# A nanobody against an archaeal SH3 domain-containing protein

The starting design was a nanobody (VHH) that laid CDR3 along the C-terminal strand of its target, an archaeal SH3 domain-containing protein, with CDR1 and CDR2 on a neighboring patch. Every structure and outcome here reflects a computer prediction of the interface, not a laboratory measurement.

Target sequence, possibly one domain of the protein: MVPLQQVDSGTMALVVAGYEAQYPDPLTMNSGGALKIVKRRNEEWPGWVFCESQSGKRGWVPEKSIKIDGETAVAQQNYVAREVTVMEGEIVRIESVESGWAWVTNMTDATGWVPLKNLKIVE

Starting nanobody: EVQLVESGGGLVQPGGSLTLSCAASGFTFSASFMAWYRQAPGKKRELVAGIAINGRTMYDDSVKGRFTISRDNAKNSVYLQMNSLRAEDTAVYYCARAAPVDDYTARLVWGQGTLVTVSS

Modelled complex:
């Protein structure tokens, strides 16, 4: 399990193993929007819930970002389930961390999620 | 032992140009992310530009379009071409390399720096 860390926005991280983005058409949600819960648990990534938006797109969302009521949920914030591709030896700028993933800006100015295990925080 | 030796700093007029160089030794240069940082008086040391092993570059917004980072793996060197210099670019410029420390962290290793003064 990747340790939970508090990381200051703008912290640099070195990519030590490449990651290829998996969701080319990501789920998007706006605060107050309705979601359906597809899968409540992710064994590899605790704290993520697999949901379906009203547009029919599916993706992993942070459990903290939704209020669950049975088989549905209400989004508590704006969010997009976009991932970004990074290559070993690159640097990213971390903006936030959630349940083992970092929201980063990569070297082509694209933004999205990358697993923390693929990164080493530059202190 | 890792060594990073910066050169090329000096006094330059606003609007002028300088090229900084950094000669590196003591590590596998071609497998390392390299960067330039700068520290102005009374400020934190801040990233200016970085260059990955695949040649991709990144820049602080304040220098985009004016500065160009490059590397020459055959000479174990990294460069910073600085054009259209402004007074706010006055700082000590440091060559840097990110070095892994443990499973979760890396640490920057810097040279001794080279002073750039932009003044009329």
């Amino acid at each position: 399990m990747v340790p939970l860390q508090q990381v200051d926005s703008g912290t640099m991280a070195l990519v030590v193993a490449g990651y290829e983005a998996q969701y080319p058409d990501p789920l998007t949600m706006n605060s107050g929007g309705a979601l359906k819960i597809v899968k409540r648990r992710n064994e590899e990534w605790p704290g993520w819930v697999f949901c379906e938006s009203q547009s029919g797109k599916r993706g992993w969302v942070p459990e903290k970002s939704i209020k669950i009521d049975g088989e549905t949920a209400v989004a508590q914030q704006n969010y997009v389930a976009r991932e970004v591709t990074v290559m070993e030896g690159e640097i990213v700028r971390i903006e936030s961390v959630e349940s083992g993933w970092a929201w980063v800006t990569n070297m082509t100015d694209a933004t999205g999620w990358v697993p923390l295990k693929n990164l080493k925080i530059v202190e | 032992e890792v060594q990073l030796v910066e050169s090329g700093g000096g006094l330059v007029q606003p609007g002028g140009s300088l090229t900084l160089s950094c000669a590196a030794s003591g590590f596998t240069f071609s497998a390392s992310f390299m960067a330039w940082y700068r520290q102005a008086p009374g400020k934190k040391r801040e990233l200016v530009a970085g260059i990955a092993i695949n040649g991709r570059t990144m820049y602080d917004d304040s220098v985009k379009g004016r500065f160009t980072i490059s590397r020459d793996n055959a000479k174990n060197s990294v460069y910073l071409q600085m054009n259209s210099l402004r007074a706010e670019d006055t700082a000590v410029y440091y060559c840097a390399r990110a070095a892994p420390v443990d499973d979760y962290t890396a640490r920057l290793v810097w040279g001794q720096g080279t002073l750039v003064t932009v003044s009329s």

Numbering is sequential along each chain, not by an antibody scheme. In CDR3, Y104 and A106 formed backbone hydrogen bonds with target I121, and A106 also with target E123. Binder F33, A52 and M58 gathered around target M107, while binder N54 and R56 made polar contacts with target E90. Each trial applied its swaps to the parent sequence, meaning the best nanobody so far, and was compared with it.

## The loops around target M107 and K120

In trial 1, A52T was predicted to bind worse. The CDR2 alanine had rested against target E90 and M107. A branched threonine may have fitted poorly in that arrangement, but the variant could not be placed reliably enough to tell.

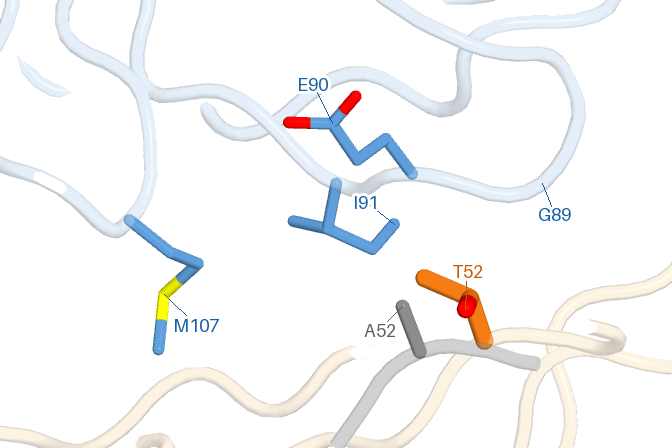
A52T near target E90 and M107, with the old side chain gray, the new one orange and target residues blue. The close-ups each come from a single predicted structure, whose polar contacts are dashed; only those that persist from model to model count as bonds in the text.

Trial 2, M58V+T105R, had lower predicted affinity. Binder M58 had reached target M12, I91 and M107, while binder T105 lay against target E123. Valine may have been too short for that hydrophobic patch, though the new pose was uncertain and neither swap could be blamed alone.

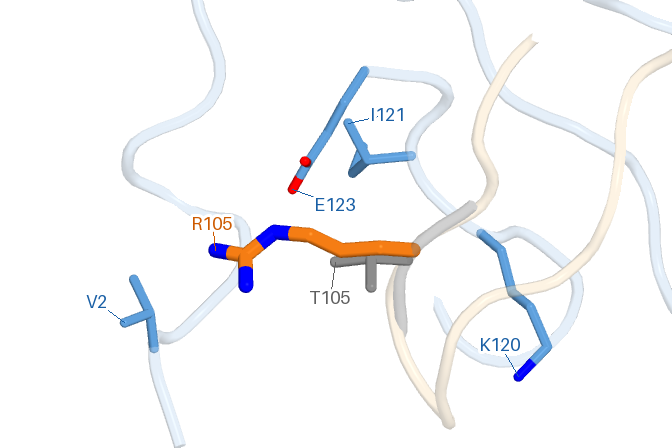
T105R beside target V2, K120, I121 and E123.

P100S, in trial 3, was computed to be unfavorable. The CDR3 proline had leaned on target K120. Serine plausibly gave up the ring's packing and rigidity without offering the lysine a complementary charge, although no dependable structure showed this.

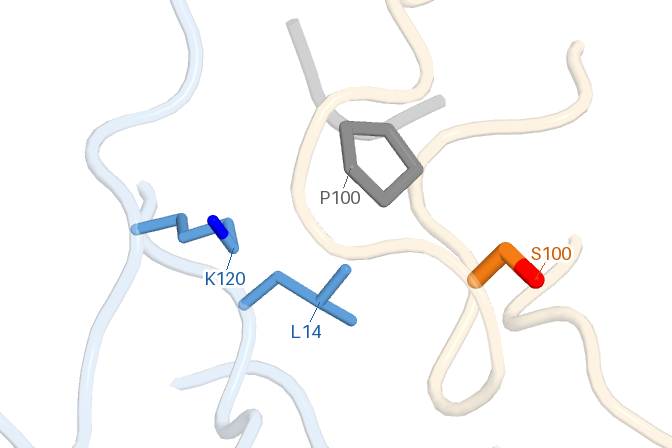
P100S laid onto the earlier design's pose, near target L14 and K120.

Trial 4, A52G+D102E, was inferior by the score. Glycine removed the methyl group facing target E90 and M107, and glutamate lengthened a CDR3 residue that had a backbone hydrogen bond with target K120. The new contacts were unresolved, leaving the cause open.

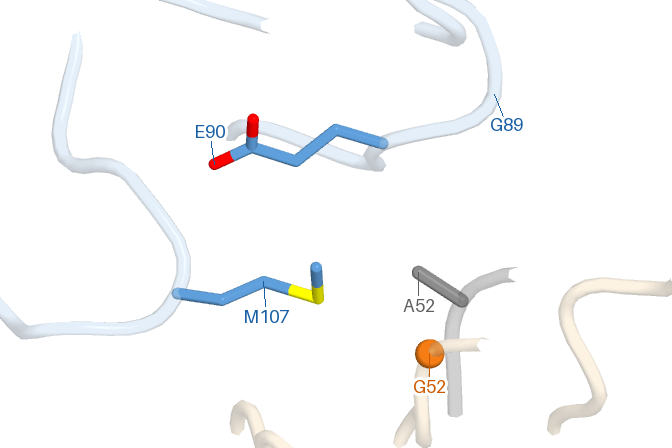
A52G beside target G89, E90 and M107.

In trial 5, F33Q+T57R was predicted to bind worse. The CDR1 phenylalanine had covered target I91 and M107, whereas binder T57 only grazed the latter. Losing an aromatic ring from a hydrophobic surface was a plausible cost, but the pose was unclear and the swaps were not separated.

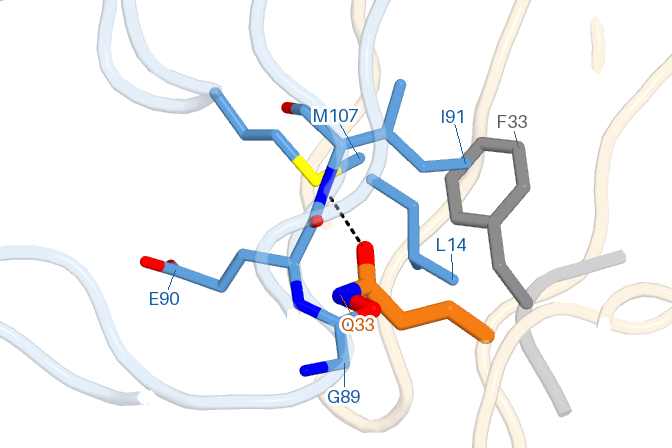
F33Q near target L14, I91 and M107.

Trial 6, I53H+R107K, left predicted affinity about the same, and the parent sequence was retained. Binder I53 had sat against target G89, and binder R107 had brushed target E123. Without a trustworthy placement, this was only weak evidence that either position tolerated change.

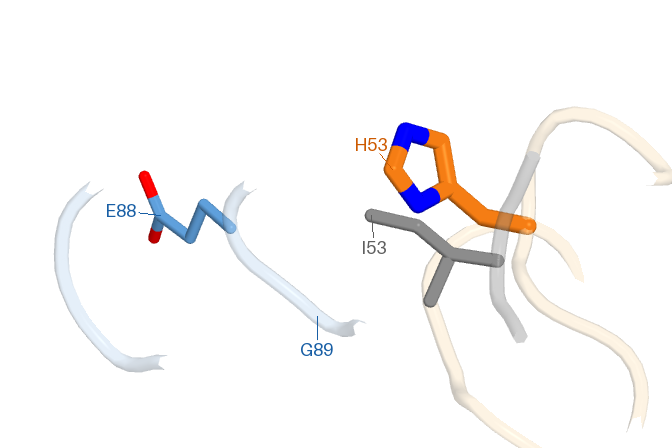
I53H beside target E88 and G89.

## CDR3 and the target's C-terminal strand

Trial 7, T105Y+A106N, was computed to be unfavorable. Binder T105 had touched target E123, and binder A106 had nestled against target V122 while pairing with the strand. Polar asparagine may have suited that nonpolar spot badly, but the tyrosine could also have mattered, and the variant's geometry was uncertain.

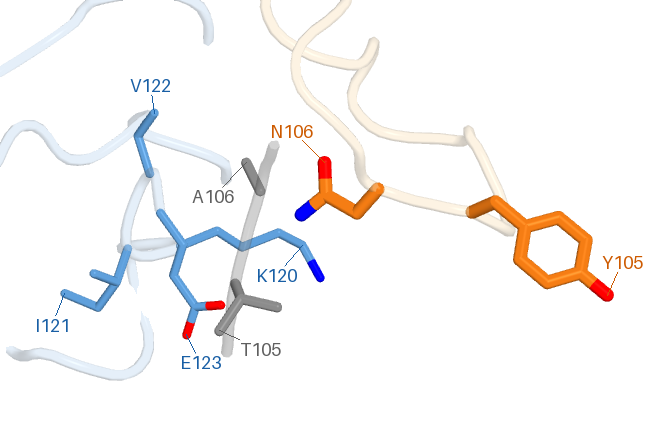
T105Y+A106N laid onto the earlier design's pose, along target K120 to E123.

In trial 8, P100E+T105R was predicted to bind better and became the parent sequence. Binder E100 kept the contact with target K120, added a salt bridge to it and reached target V16. Binder R105 likewise added a salt bridge where threonine had only touched target E123. Matching both charges probably outweighed the loss of binder N54's hydrogen bond to target E90 and binder M58's contact with target M12. T105R had also appeared in the losing pair of trial 2, so the arginine did not guarantee a gain.

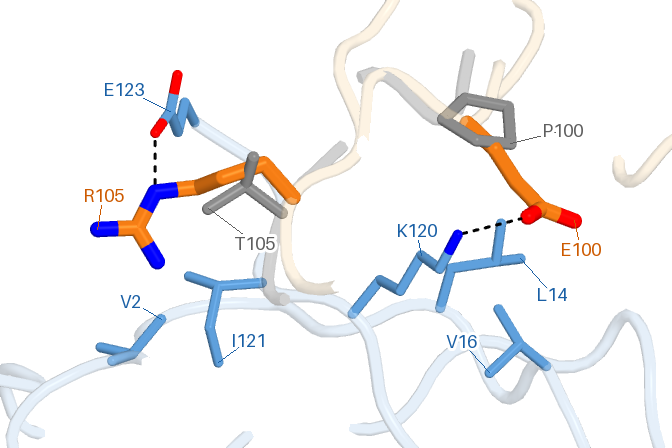
P100E+T105R with target V16, K120 and E123.

Trial 9, T57L+R105V, had lower predicted affinity. Binder position 57 still only skimmed target M107. Valine stayed against target E123 but could not form the salt bridge, and binder A106 lost contact with target V122. These CDR3 losses seemed the likelier cause.

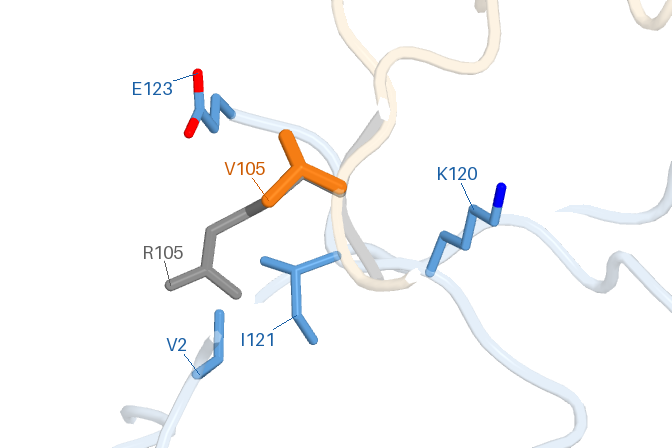
R105V beside target V2, K120, I121 and E123.

R105T+A106V, in trial 10, was about level by the score and was not carried forward. The salt bridge to target E123 disappeared again. However, binder V106 preserved the backbone pairing and added target K120 to alanine's contacts with target L14 and V122, while binder F33 also reached L14. Fuller packing may have offset the missing charge.

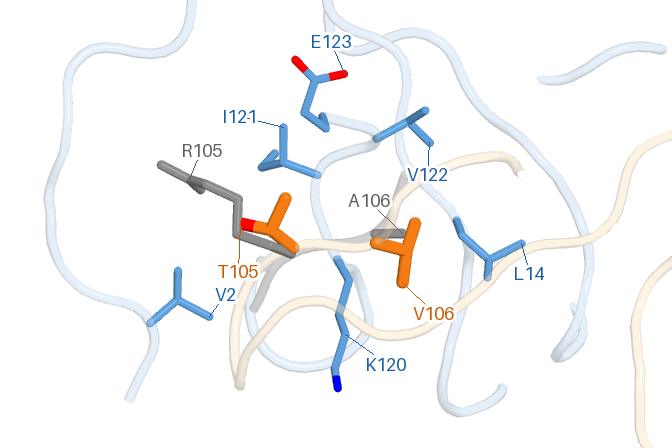
R105T+A106V near target L14, K120, V122 and E123.

## CDR2 and CDR3 across the binding face

In trial 11, R56N was predicted to bind about equally well, leaving the parent sequence unchanged. A hydrogen bond from asparagine replaced the CDR2 arginine's salt bridge to target E90. In this pose, a neutral polar partner apparently sufficed.

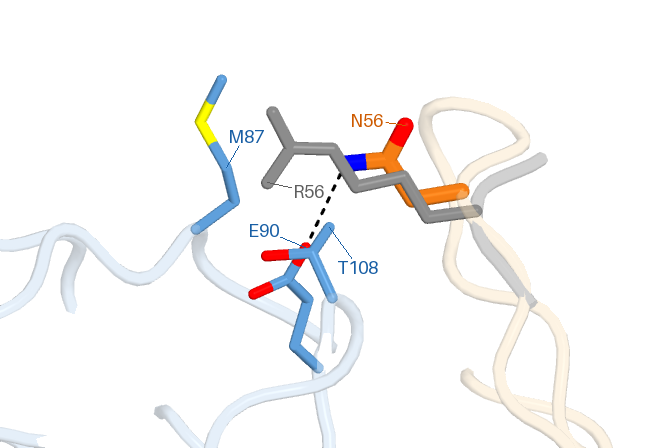
R56N near target M87, E90 and T108.

Trial 12, G50M+E100M, had far lower predicted affinity. Binder G50 had made only glancing contact with target M107, and binder E100 had paired with target K120. One methionine may have crowded the base of CDR2 while the other removed a useful charge, but no reliable pose emerged to distinguish these effects.

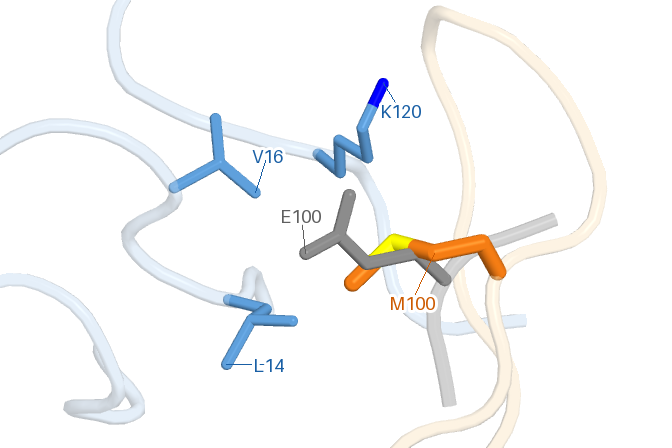
E100M beside target L14, V16 and K120.

In trial 13, A52T+A106V was predicted to bind far better and became the parent sequence. Binder V106 again met target L14, K120 and V122 with its backbone bonds intact. Binder T52 left alanine's place against target E90 and M107 and only brushed target E88, as the nanobody shifted. Framework Y37 gained a hydrogen bond to the backbone of target G89 and contact with target I91, although binder K44 came near the similarly charged target R93. Binder F33, R56 and M58 lost their respective links to target I91, E90 and M107.

A52T had been unfavorable alone in the starting design, and A106V had been part of a neutral pair. The gain therefore seemed to depend on the combination, its sequence background and the shifted pose.

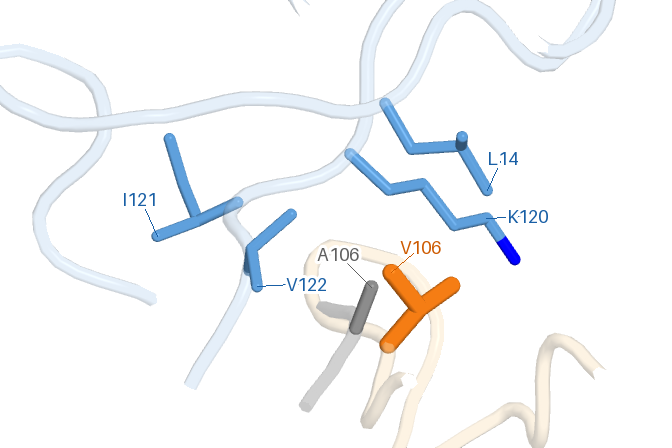
A106V among target L14, K120, I121 and V122.

## Target E123 and the edges of the interface

Trial 14, R105T+R107K, was inferior by the score. Both CDR3 arginines had by now formed salt bridges with target E123. Threonine retained only packing, and lysine scarcely reached the glutamate despite its positive charge, suggesting that arginine's length and broad charged tip mattered. Binder R56 also lost a salt bridge to target E88, and binder V101 its contact with target E123.

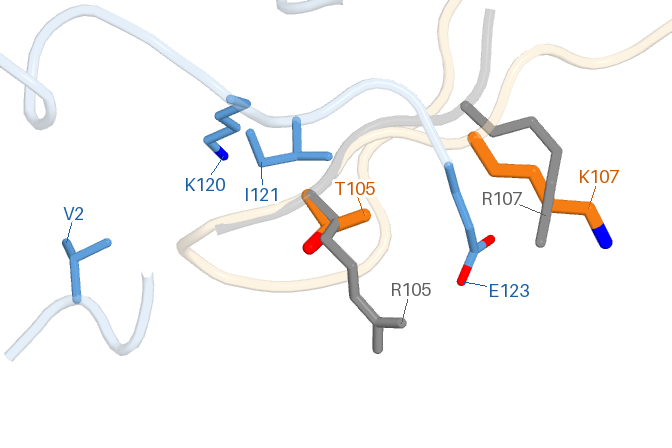
R105T+R107K near target V2, K120, I121 and E123.

In trial 15, Y59F+V101Y was computed to be strongly unfavorable. Locally little changed: binder position 59 still grazed target M87, and position 101 still lay against target E123. Elsewhere, binder R107 lost its salt bridge, binder M58 and L108 left target M87 and L14 respectively, and binder R105 gained contact with target I121. The bulky new tyrosine may have disturbed CDR3, but the contacts did not fully explain so large a drop.

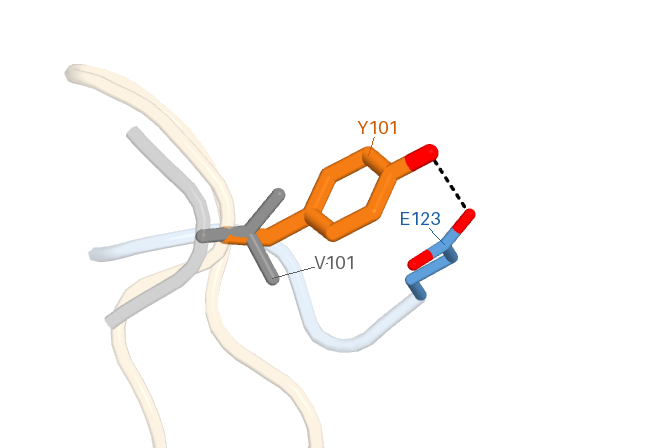
V101Y beside target E123.

S32D, in trial 16, had higher predicted affinity and entered the parent sequence. Neither serine nor aspartate at this CDR1 position touched the target consistently, so direct contacts did not explain the gain. Binder M58 and L108 lost the same contacts as in trial 15, suggesting that those were dispensable.

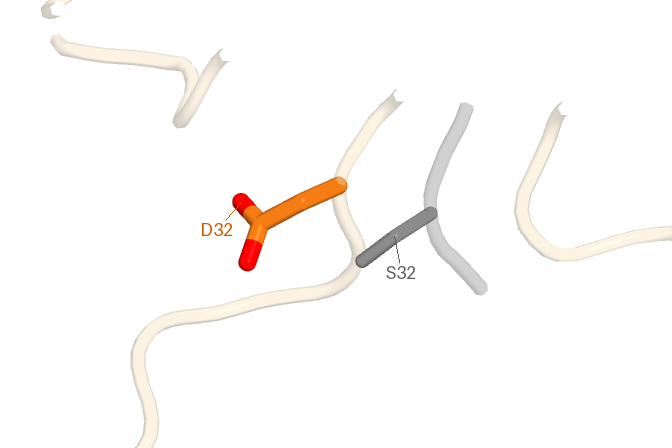
S32D, with no target residue close enough to be drawn.

Trial 17, R56Q+R107G, was predicted to bind worse. The arginines had formed salt bridges with target E88 and E123 respectively. Glutamine found no lasting partner and glycine hardly met the target, so the two lost charge pairs were the probable cause, in unknown proportions.

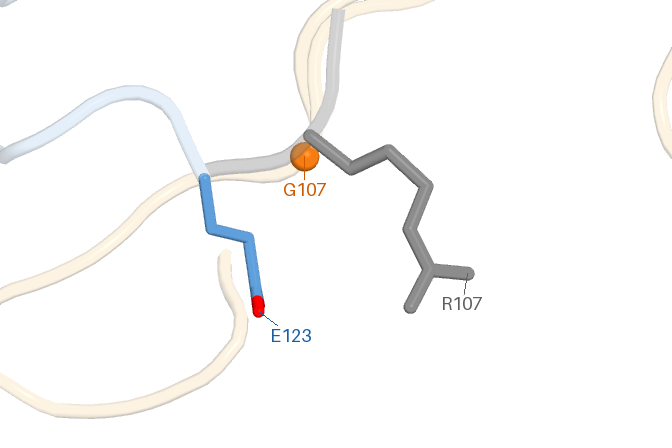
R107G beside target E123.

## The whole interface

The best design came from trial 16 and carried S32D+A52T+P100E+T105R+A106V. It was predicted to bind far better than the start, with moderate confidence in its modelled interface.

Final nanobody: EVQLVESGGGLVQPGGSLTLSCAASGFTFSADFMAWYRQAPGKKRELVAGITINGRTMYDDSVKGRFTISRDNAKNSVYLQMNSLRAEDTAVYYCARAAEVDDYRVRLVWGQGTLVTVSS

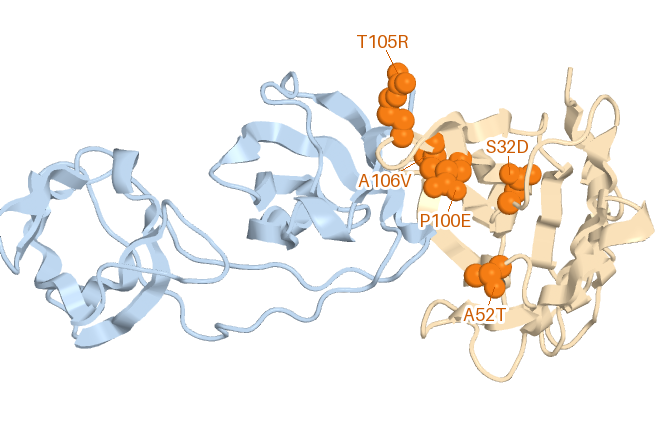
The final complex, with the target pale blue, the binder pale orange and side chains that differ from the start as orange spheres.

The predictions favored a CDR3 paired with the target's C-terminal strand through the backbones of binder Y104 and V106, with a compact hydrophobic side chain at 106 against target L14 and V122. Around this they favored complementary charges: glutamate at binder 100 for target K120, and arginines at binder 105 and 107 for target E123. In the final pose, binder Y37, L108 and W110 covered target I91, binder L47 lay against target M87 and M107, and binder R56 paired with target E88. Threonine at binder 52 was favored only in combination, and aspartate at binder 32 for no visible reason.

The predictions generally disfavored variants that stripped the CDR3 charges, added bulk at binder 50 or 101, shortened binder M58, or put polar side chains at binder 33 or 106. Those cautions came from paired swaps, so each remained tentative for any single position.